# Interface Replacements in a Minibinder Against a GNAT Acetyltransferase

The target is a GNAT family acetyltransferase from Solobacterium, or possibly one domain of it.

Target sequence: MEIRFEENGAKAYNDEGKEVGLCEYYEKDGKWVLNHTVVDPSMKGQGIAGKLLDCVLEHAREKKVKIVPECSYVAHAFEKNPALKEEFE

Starting binder sequence: QINLNKLSDEEKRELIRDRIVSYLLSKGYIESEEEVEVHPSKRKFSSGFGTAYLFRVIAPKPLDAILYGNKLYLEIYHKDRPDESVEIDLNQ

Co-folded model of the target and the binder:
Amino acid sequence: MEIRFEENGAKAYNDEGKEVGLCEYYEKDGKWVLNHTVVDPSMKGQGIAGKLLDCVLEHAREKKVKIVPECSYVAHAFEKNPALKEEFE
Amino acid sequence: QINLNKLSDEEKRELIRDRIVSYLLSKGYIESEEEVEVHPSKRKFSSGFGTAYLFRVIAPKPLDAILYGNKLYLEIYHKDRPDESVEIDLNQ
Repeated sequence: MEIRFEENGAKAYNDEGKEVGLCEYYEKDGKWVLNHTVVDPSMKGQGIAGKLLDCVLEHAREKKVKIVPECSYVAHAFEKNPALKEEFE
Repeated sequence: QINLNKLSDEEKRELIRDRIVSYLLSKGYIESEEEVEVHPSKRKFSSGFGTAYLFRVIAPKPLDAILYGNKLYLEIYHKDRPDESVEIDLNQ
């Protein structure tokens, strides 16, 4: 399984090279609005959504970009880890 | 007995909302059906395993919902325990 940062987010690929998840954003007012986090149901329980988010956040950190956590997964992740909320909001 | 391909978009949304509400009530995650809004996303997700239709769910319990074929998959987020994965067959 491989995580790649791409044009507007991160995507996860299985060992056959097929897409099995994504965490994507669009840009608004200089921020990244994270509006979709999806993991194929057959791939649940492997922490893939968290790895996708980590990938996006590492790139946002490098670019010094703030995050609007629009999707439920990311909003939940920020509530569980207030340090992320403080860093990116 | 339900053929999702014959339902209008609004009929699908209502069926999905009803099944989400039923599950959340049964677990005590919500107190009434009025606490739940379900909005289809225009974004589809095409994985190596098929095409999923995405739904934004607004509820006191945070969750995501996706539809593959006739199965509704919920991912329900908990503050103090692992995420809860639920599969609901819309034909039942």

All structures and effects on binding described here are computed, and none has been tested by experiment.

## Loops and strands facing target H76, E19 and D40

The first candidate carries H78D, at a binder loop residue whose backbone hydrogen-bonds to target H76. The replacement is expected to hurt, so the starting design remains the parent, the best design so far. D78 only grazes H76, which bonds to binder D83 instead, suggesting that aspartate shifts the loop.

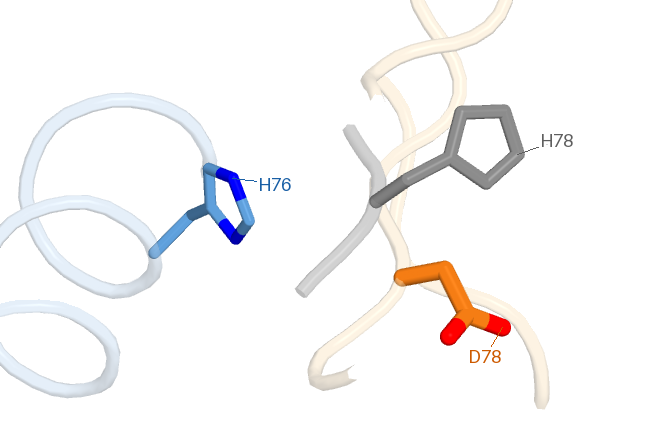
H78D beside target H76, with the old side chain in gray, the new one in orange and the target in blue. Here and below, any dashes link polar atoms that lie close in one sampled model; the text follows the consensus of the predictions, so the two can differ.

P62L and Y68K alter a loop proline that scarcely reaches target H76 and a tyrosine that lies against target D40 and P41, hydrogen-bonding to D40. This candidate is predicted to bind more tightly and becomes the parent. L62 packs against target S72 and H76, while K68 forms a salt bridge with D40 and still touches P41. Better helix coverage, charge pairing or both could be responsible.

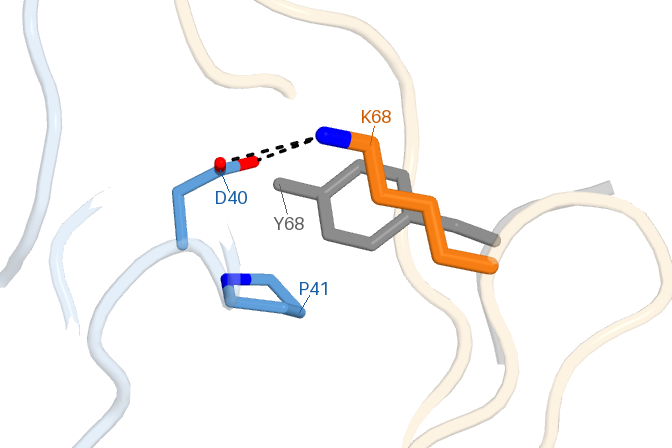
Y68K with target D40 and P41.

G48N replaces a glycine that pairs backbone to backbone with target E19, and L62T replaces the leucine on target S72 and H76. Together they are expected to hurt badly, and both are dropped. N48 meets target K18 but loses the backbone bond, and T62 leaves H76. The loop may need glycine's flexibility, or threonine may cover too little of the helix.

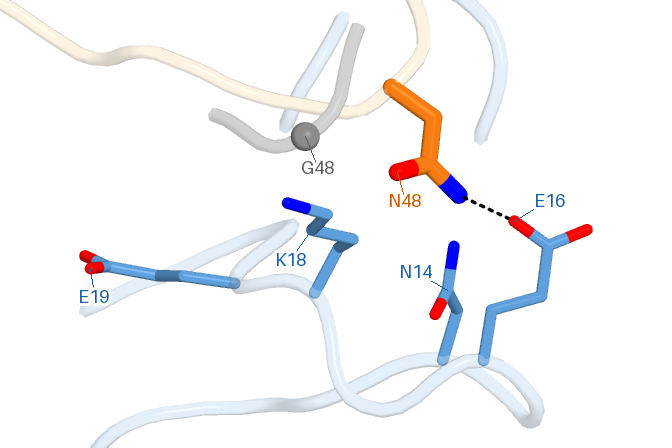
G48N near target N14, E16, K18 and E19.

F49N, K68I and D83V change, respectively, the ring on target V20 and D40, the lysine paired with D40 and the aspartate bonded to target H76. Predicted binding is far weaker, and the parent stands. No reliable binding geometry emerges, so the loss of lysine's charge is only one possible cause.

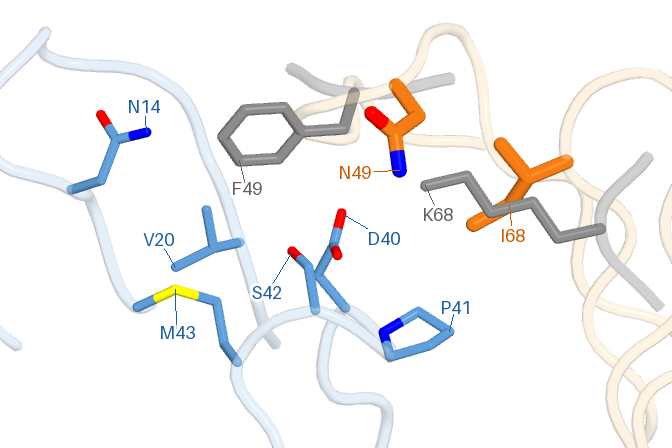
F49N and K68I with target residues including V20, D40, P41 and M43.

## The sheet over target H36 and V38

L54N acts alone on a leucine in the binder's second strand that rests on target H36 and V38. The candidate is predicted to bind much more weakly and is discarded. Its placement on the target is uncertain, plausibly because a polar amide gives up water beside valine without finding a hydrogen-bond partner.

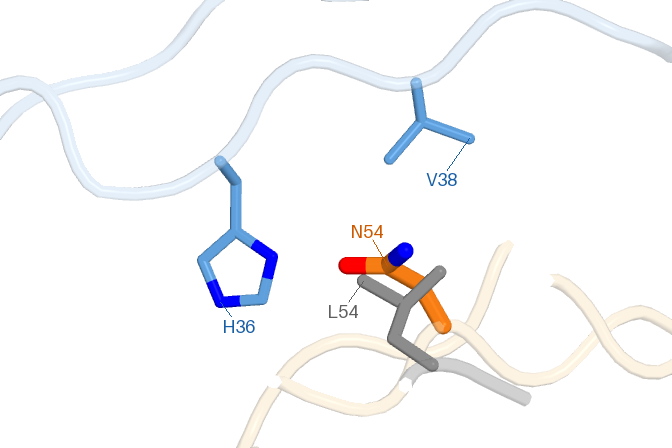
L54N opposite target H36 and V38.

R43K, L54V and L62V shorten the arginine that pairs with target E24 and touches H36, the leucine on target H36 and V38, and the leucine on target S72 and H76. The set is expected to hurt severely and is not kept. The modeled complex is poorly defined. Charge and hydrophobicity are conserved, which suggests that reach or shape matters at one or more of these sites.

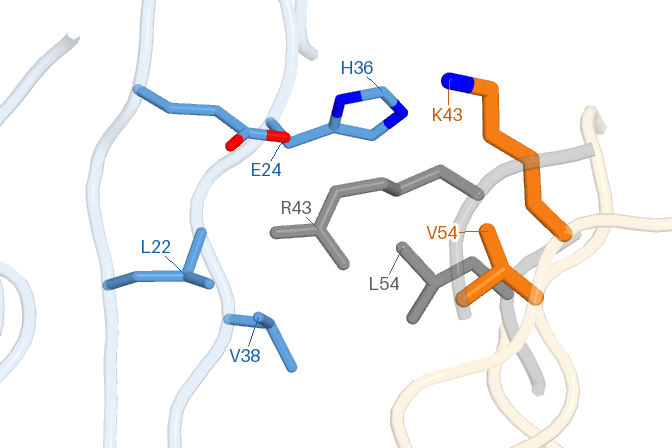
R43K and L54V laid onto the parent's pose, with target L22, E24, H36 and V38.

## Around the target helix at S72

Y77I removes a binder ring lying against target S72, Y73 and H76, while S85Y enlarges a serine that just brushes target K44. Much weaker binding is predicted, leaving the parent in place. The binder finds no convincing position. Isoleucine may lack the ring's broad surface, though the added tyrosine could also interfere.

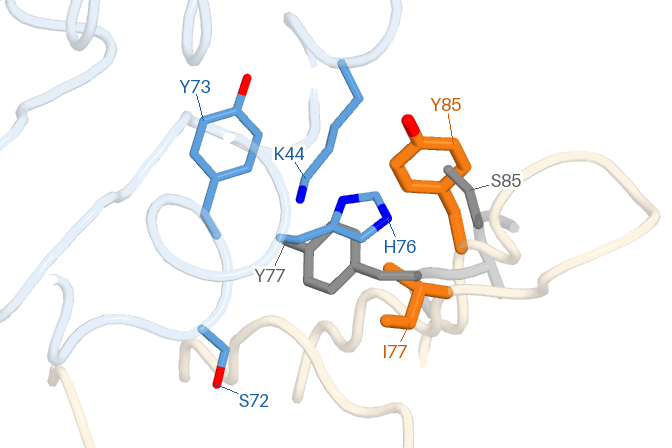
Y77I and S85Y with target K44, S72, Y73 and H76.

F49N returns alongside L63M and D83E. In the parent, F49 covers target V20 and D40, the L63 backbone bonds to target S72, and D83 bonds to target H76. Predicted binding is essentially unchanged, and the parent is retained. N49 loses steady contact and E83 hardly reaches H76, but M63 keeps the backbone bond. Binder L62 also gains target A75, and binder E75 pairs with target K44. The F49 ring therefore seems dispensable here, unless these gains mask its loss.

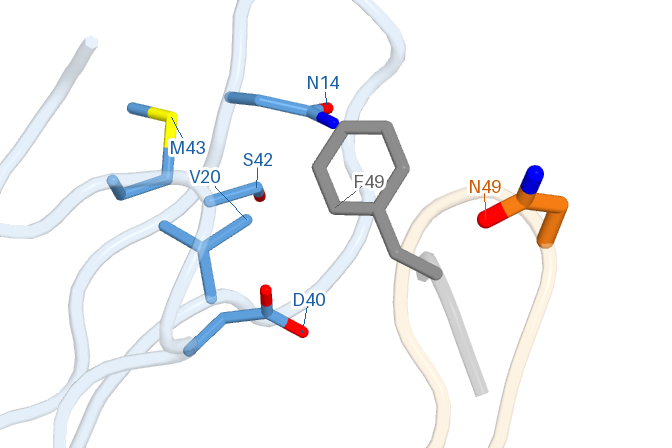
F49N among target N14, V20, D40, S42 and M43.

V21A and I58G trim binder residues with no lasting target contact, and L63I changes the residue bonded to target S72. This combination is expected to hurt greatly and is rejected. With no dependable complex, contacts cannot explain the result. Smaller side chains, especially glycine within a strand, may destabilize the binder's own fold.

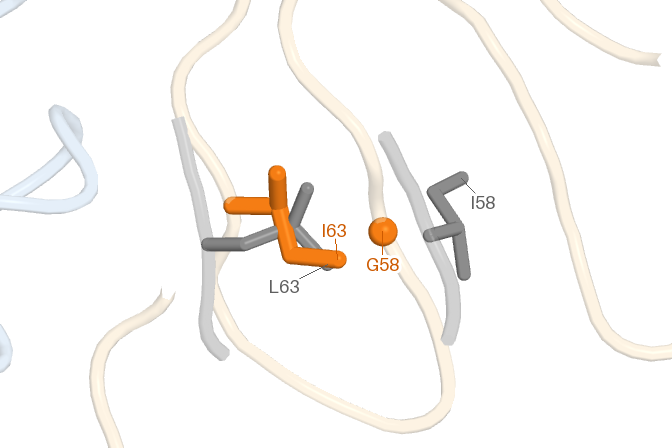
L63I and I58G, with no target residue near enough to be drawn.

## The sheet spanning target E19 to P41

R43L, F45S and Y73I replace the binder's partner for target E24, the ring spread over target E19 through L22, V38 and D40, and the tyrosine on target P41. The candidate is predicted to bind far more weakly and is set aside. It has no well-defined bound orientation, perhaps because a charge pair and aromatic packing are removed together.

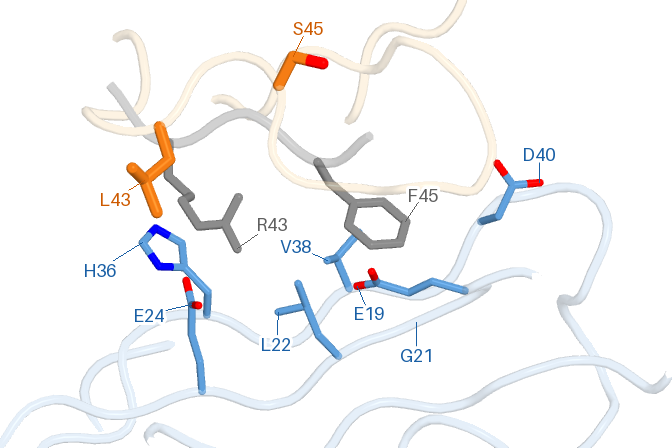
F45S and R43L laid onto the parent's pose, near target residues including E19, L22, E24 and V38.

A52L enlarges a second-strand alanine that makes no steady contact with the target. The replacement is expected to help, and this candidate becomes the parent. L52 reaches target D40 and P41, although binder I66 loses its contact with P41. Leucine probably fills space that alanine leaves empty, and here the gain belongs to a single replacement.

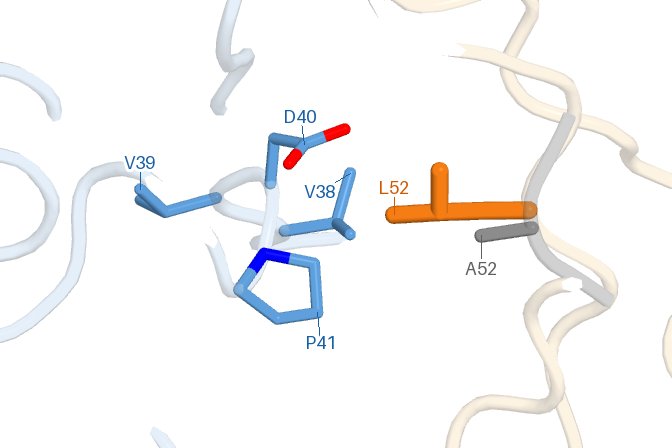
A52L with target V38, V39, D40 and P41.

H39K changes a binder loop residue that does not consistently touch the target. It is predicted to make little difference and is not adopted. Lysine also stays clear of the target. Binder S41 loses its hydrogen bond to target H36, which suggests that this bond contributes little.

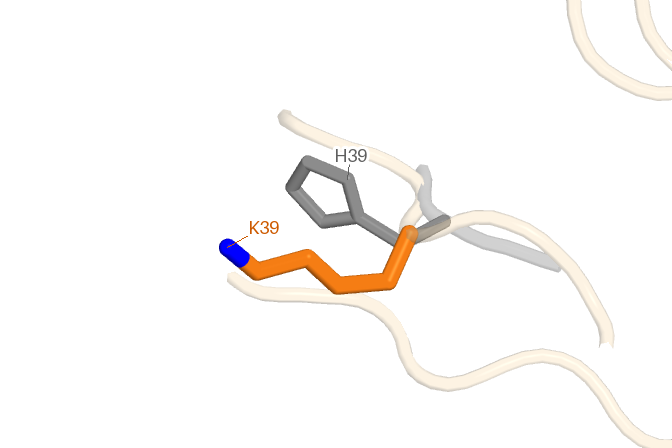
H39K, with no target residue close enough to show.

K42Y and S46K alter binder residues without steady target contacts, while L54A shrinks the leucine on target H36 and V38. Tighter binding is predicted, and all three pass into the new parent. A54 keeps V38, binder I66 regains target P41, and neither Y42 nor K46 engages the target. A small nonpolar residue may fit well beside the enlarged L52, but the contacts do not show which replacement helps.

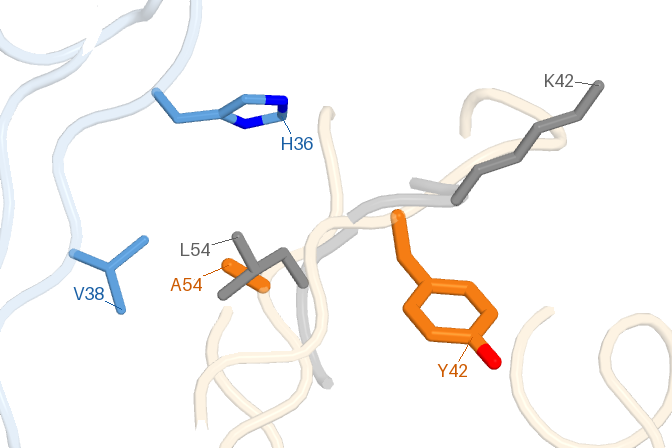
L54A and K42Y with target H36 and V38.

Y42K restores lysine at a binder position away from the contact surface, and A54Q replaces the alanine on target V38. The pair is expected to hurt, so neither is kept. Q54 hydrogen-bonds to the backbone of target T37 but gives up the packing against V38. As with L54N, an amide seems poorly suited here, although the reversion may contribute.

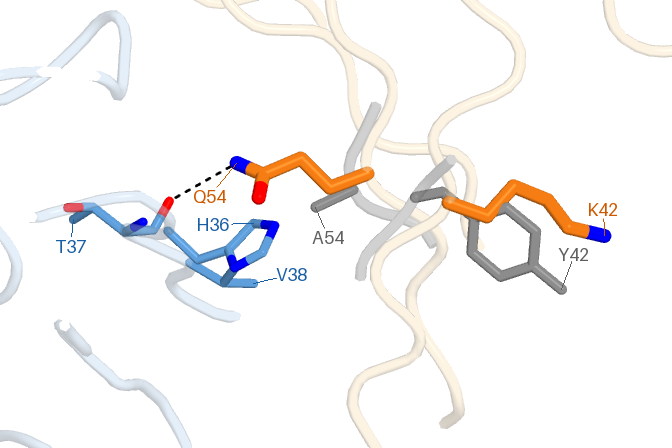
A54Q and Y42K with target H36, T37 and V38.

Y73F removes the hydroxyl from the binder tyrosine on target P41. Binding is expected to stay about the same, and the parent keeps tyrosine. F73 still lies against the proline, implying that the ring supplies the contact.

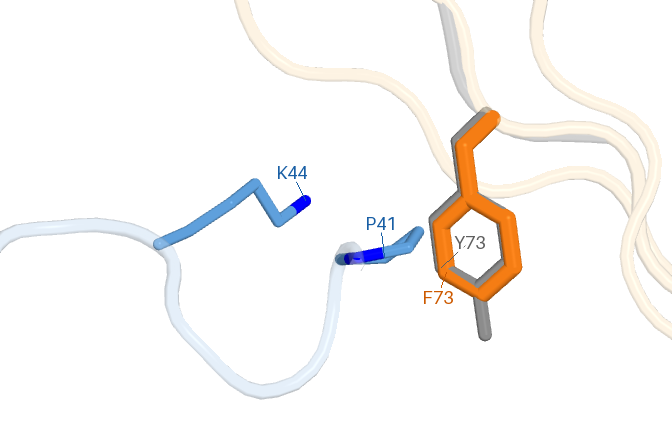
Binder Y73F beside target P41 and K44.

## Across the target's strands and helix

L52A shortens the leucine now touching target V38, D40 and P41, and H78D changes a histidine in marginal contact with target H76. This candidate is predicted to bind much more weakly and is abandoned. Neither new residue holds a target contact, binder L62 leaves the helix, and binder L63 loses its bond to target S72. Both replacements probably contribute, since earlier single changes favor leucine at 52 and histidine at 78.

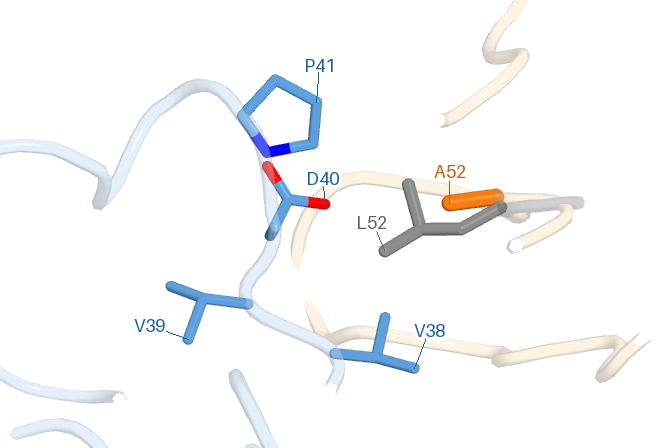
L52A with target V38, V39, D40 and P41.

F45L replaces the ring over target E19 through L22 and V38, while L63R puts a charge on the residue bonded to target S72. They are expected to hurt substantially, and the parent is unchanged. The binder cannot be placed with confidence. Leucine may cover the surface around target G21 less well than a flat ring, or arginine may disturb packing near the helix.

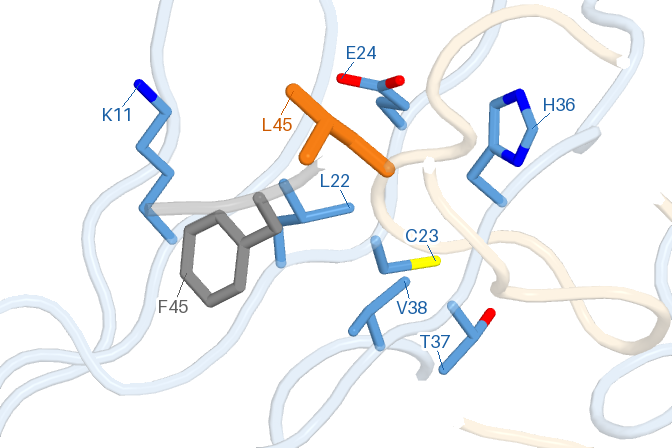
F45L laid onto the parent's pose, near target residues including L22, E24, H36 and V38.

## The interface as a whole

The best design is the candidate that introduces K42Y, S46K and L54A, having inherited A52L, P62L and Y68K. It is predicted to bind far more tightly than the starting design, and its interface is modeled with confidence.

Final binder sequence: QINLNKLSDEEKRELIRDRIVSYLLSKGYIESEEEVEVHPSYRKFKSGFGTLYAFRVIAPKLLDAILKGNKLYLEIYHKDRPDESVEIDLNQ

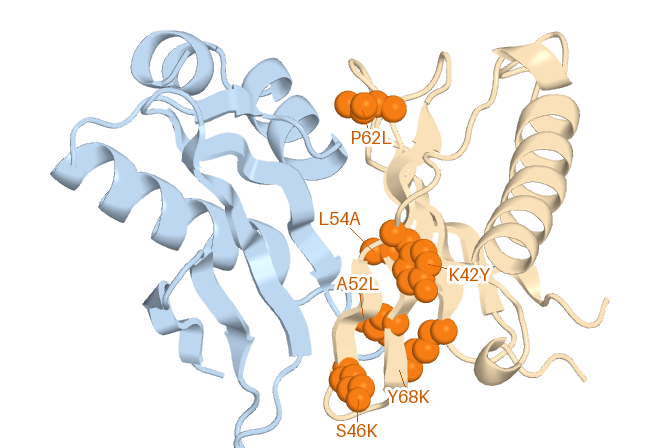
The final complex, with the target in pale blue, the binder in pale orange and side chains that differ from the start as orange spheres.

The predictions favor a binder that covers target V38 and P41 with nonpolar side chains. The clearest evidence supports leucine at binder position 52 and a nonpolar residue at 54, where alanine suffices alongside L52. Tyrosine and phenylalanine serve about equally at binder position 73. Binder R43 and K68 supply positive charges for target E24 and D40, while binder F45 and G48 meet the stretch beginning at target E19 with a flat ring and a backbone bond. On the target helix, the favored arrangement is packing by binder L62 and Y77, with a backbone bond from leucine or methionine at 63. Support for these charged, strand-facing and helix-facing residues is less direct, because each is changed only in combination.

The predictions argue against amides at binder position 54 and aspartate at 78. More tentatively, they discourage removing the rings at 45 and 77, replacing glycine at 48, shortening L62 or trimming residues that may support the binder's fold.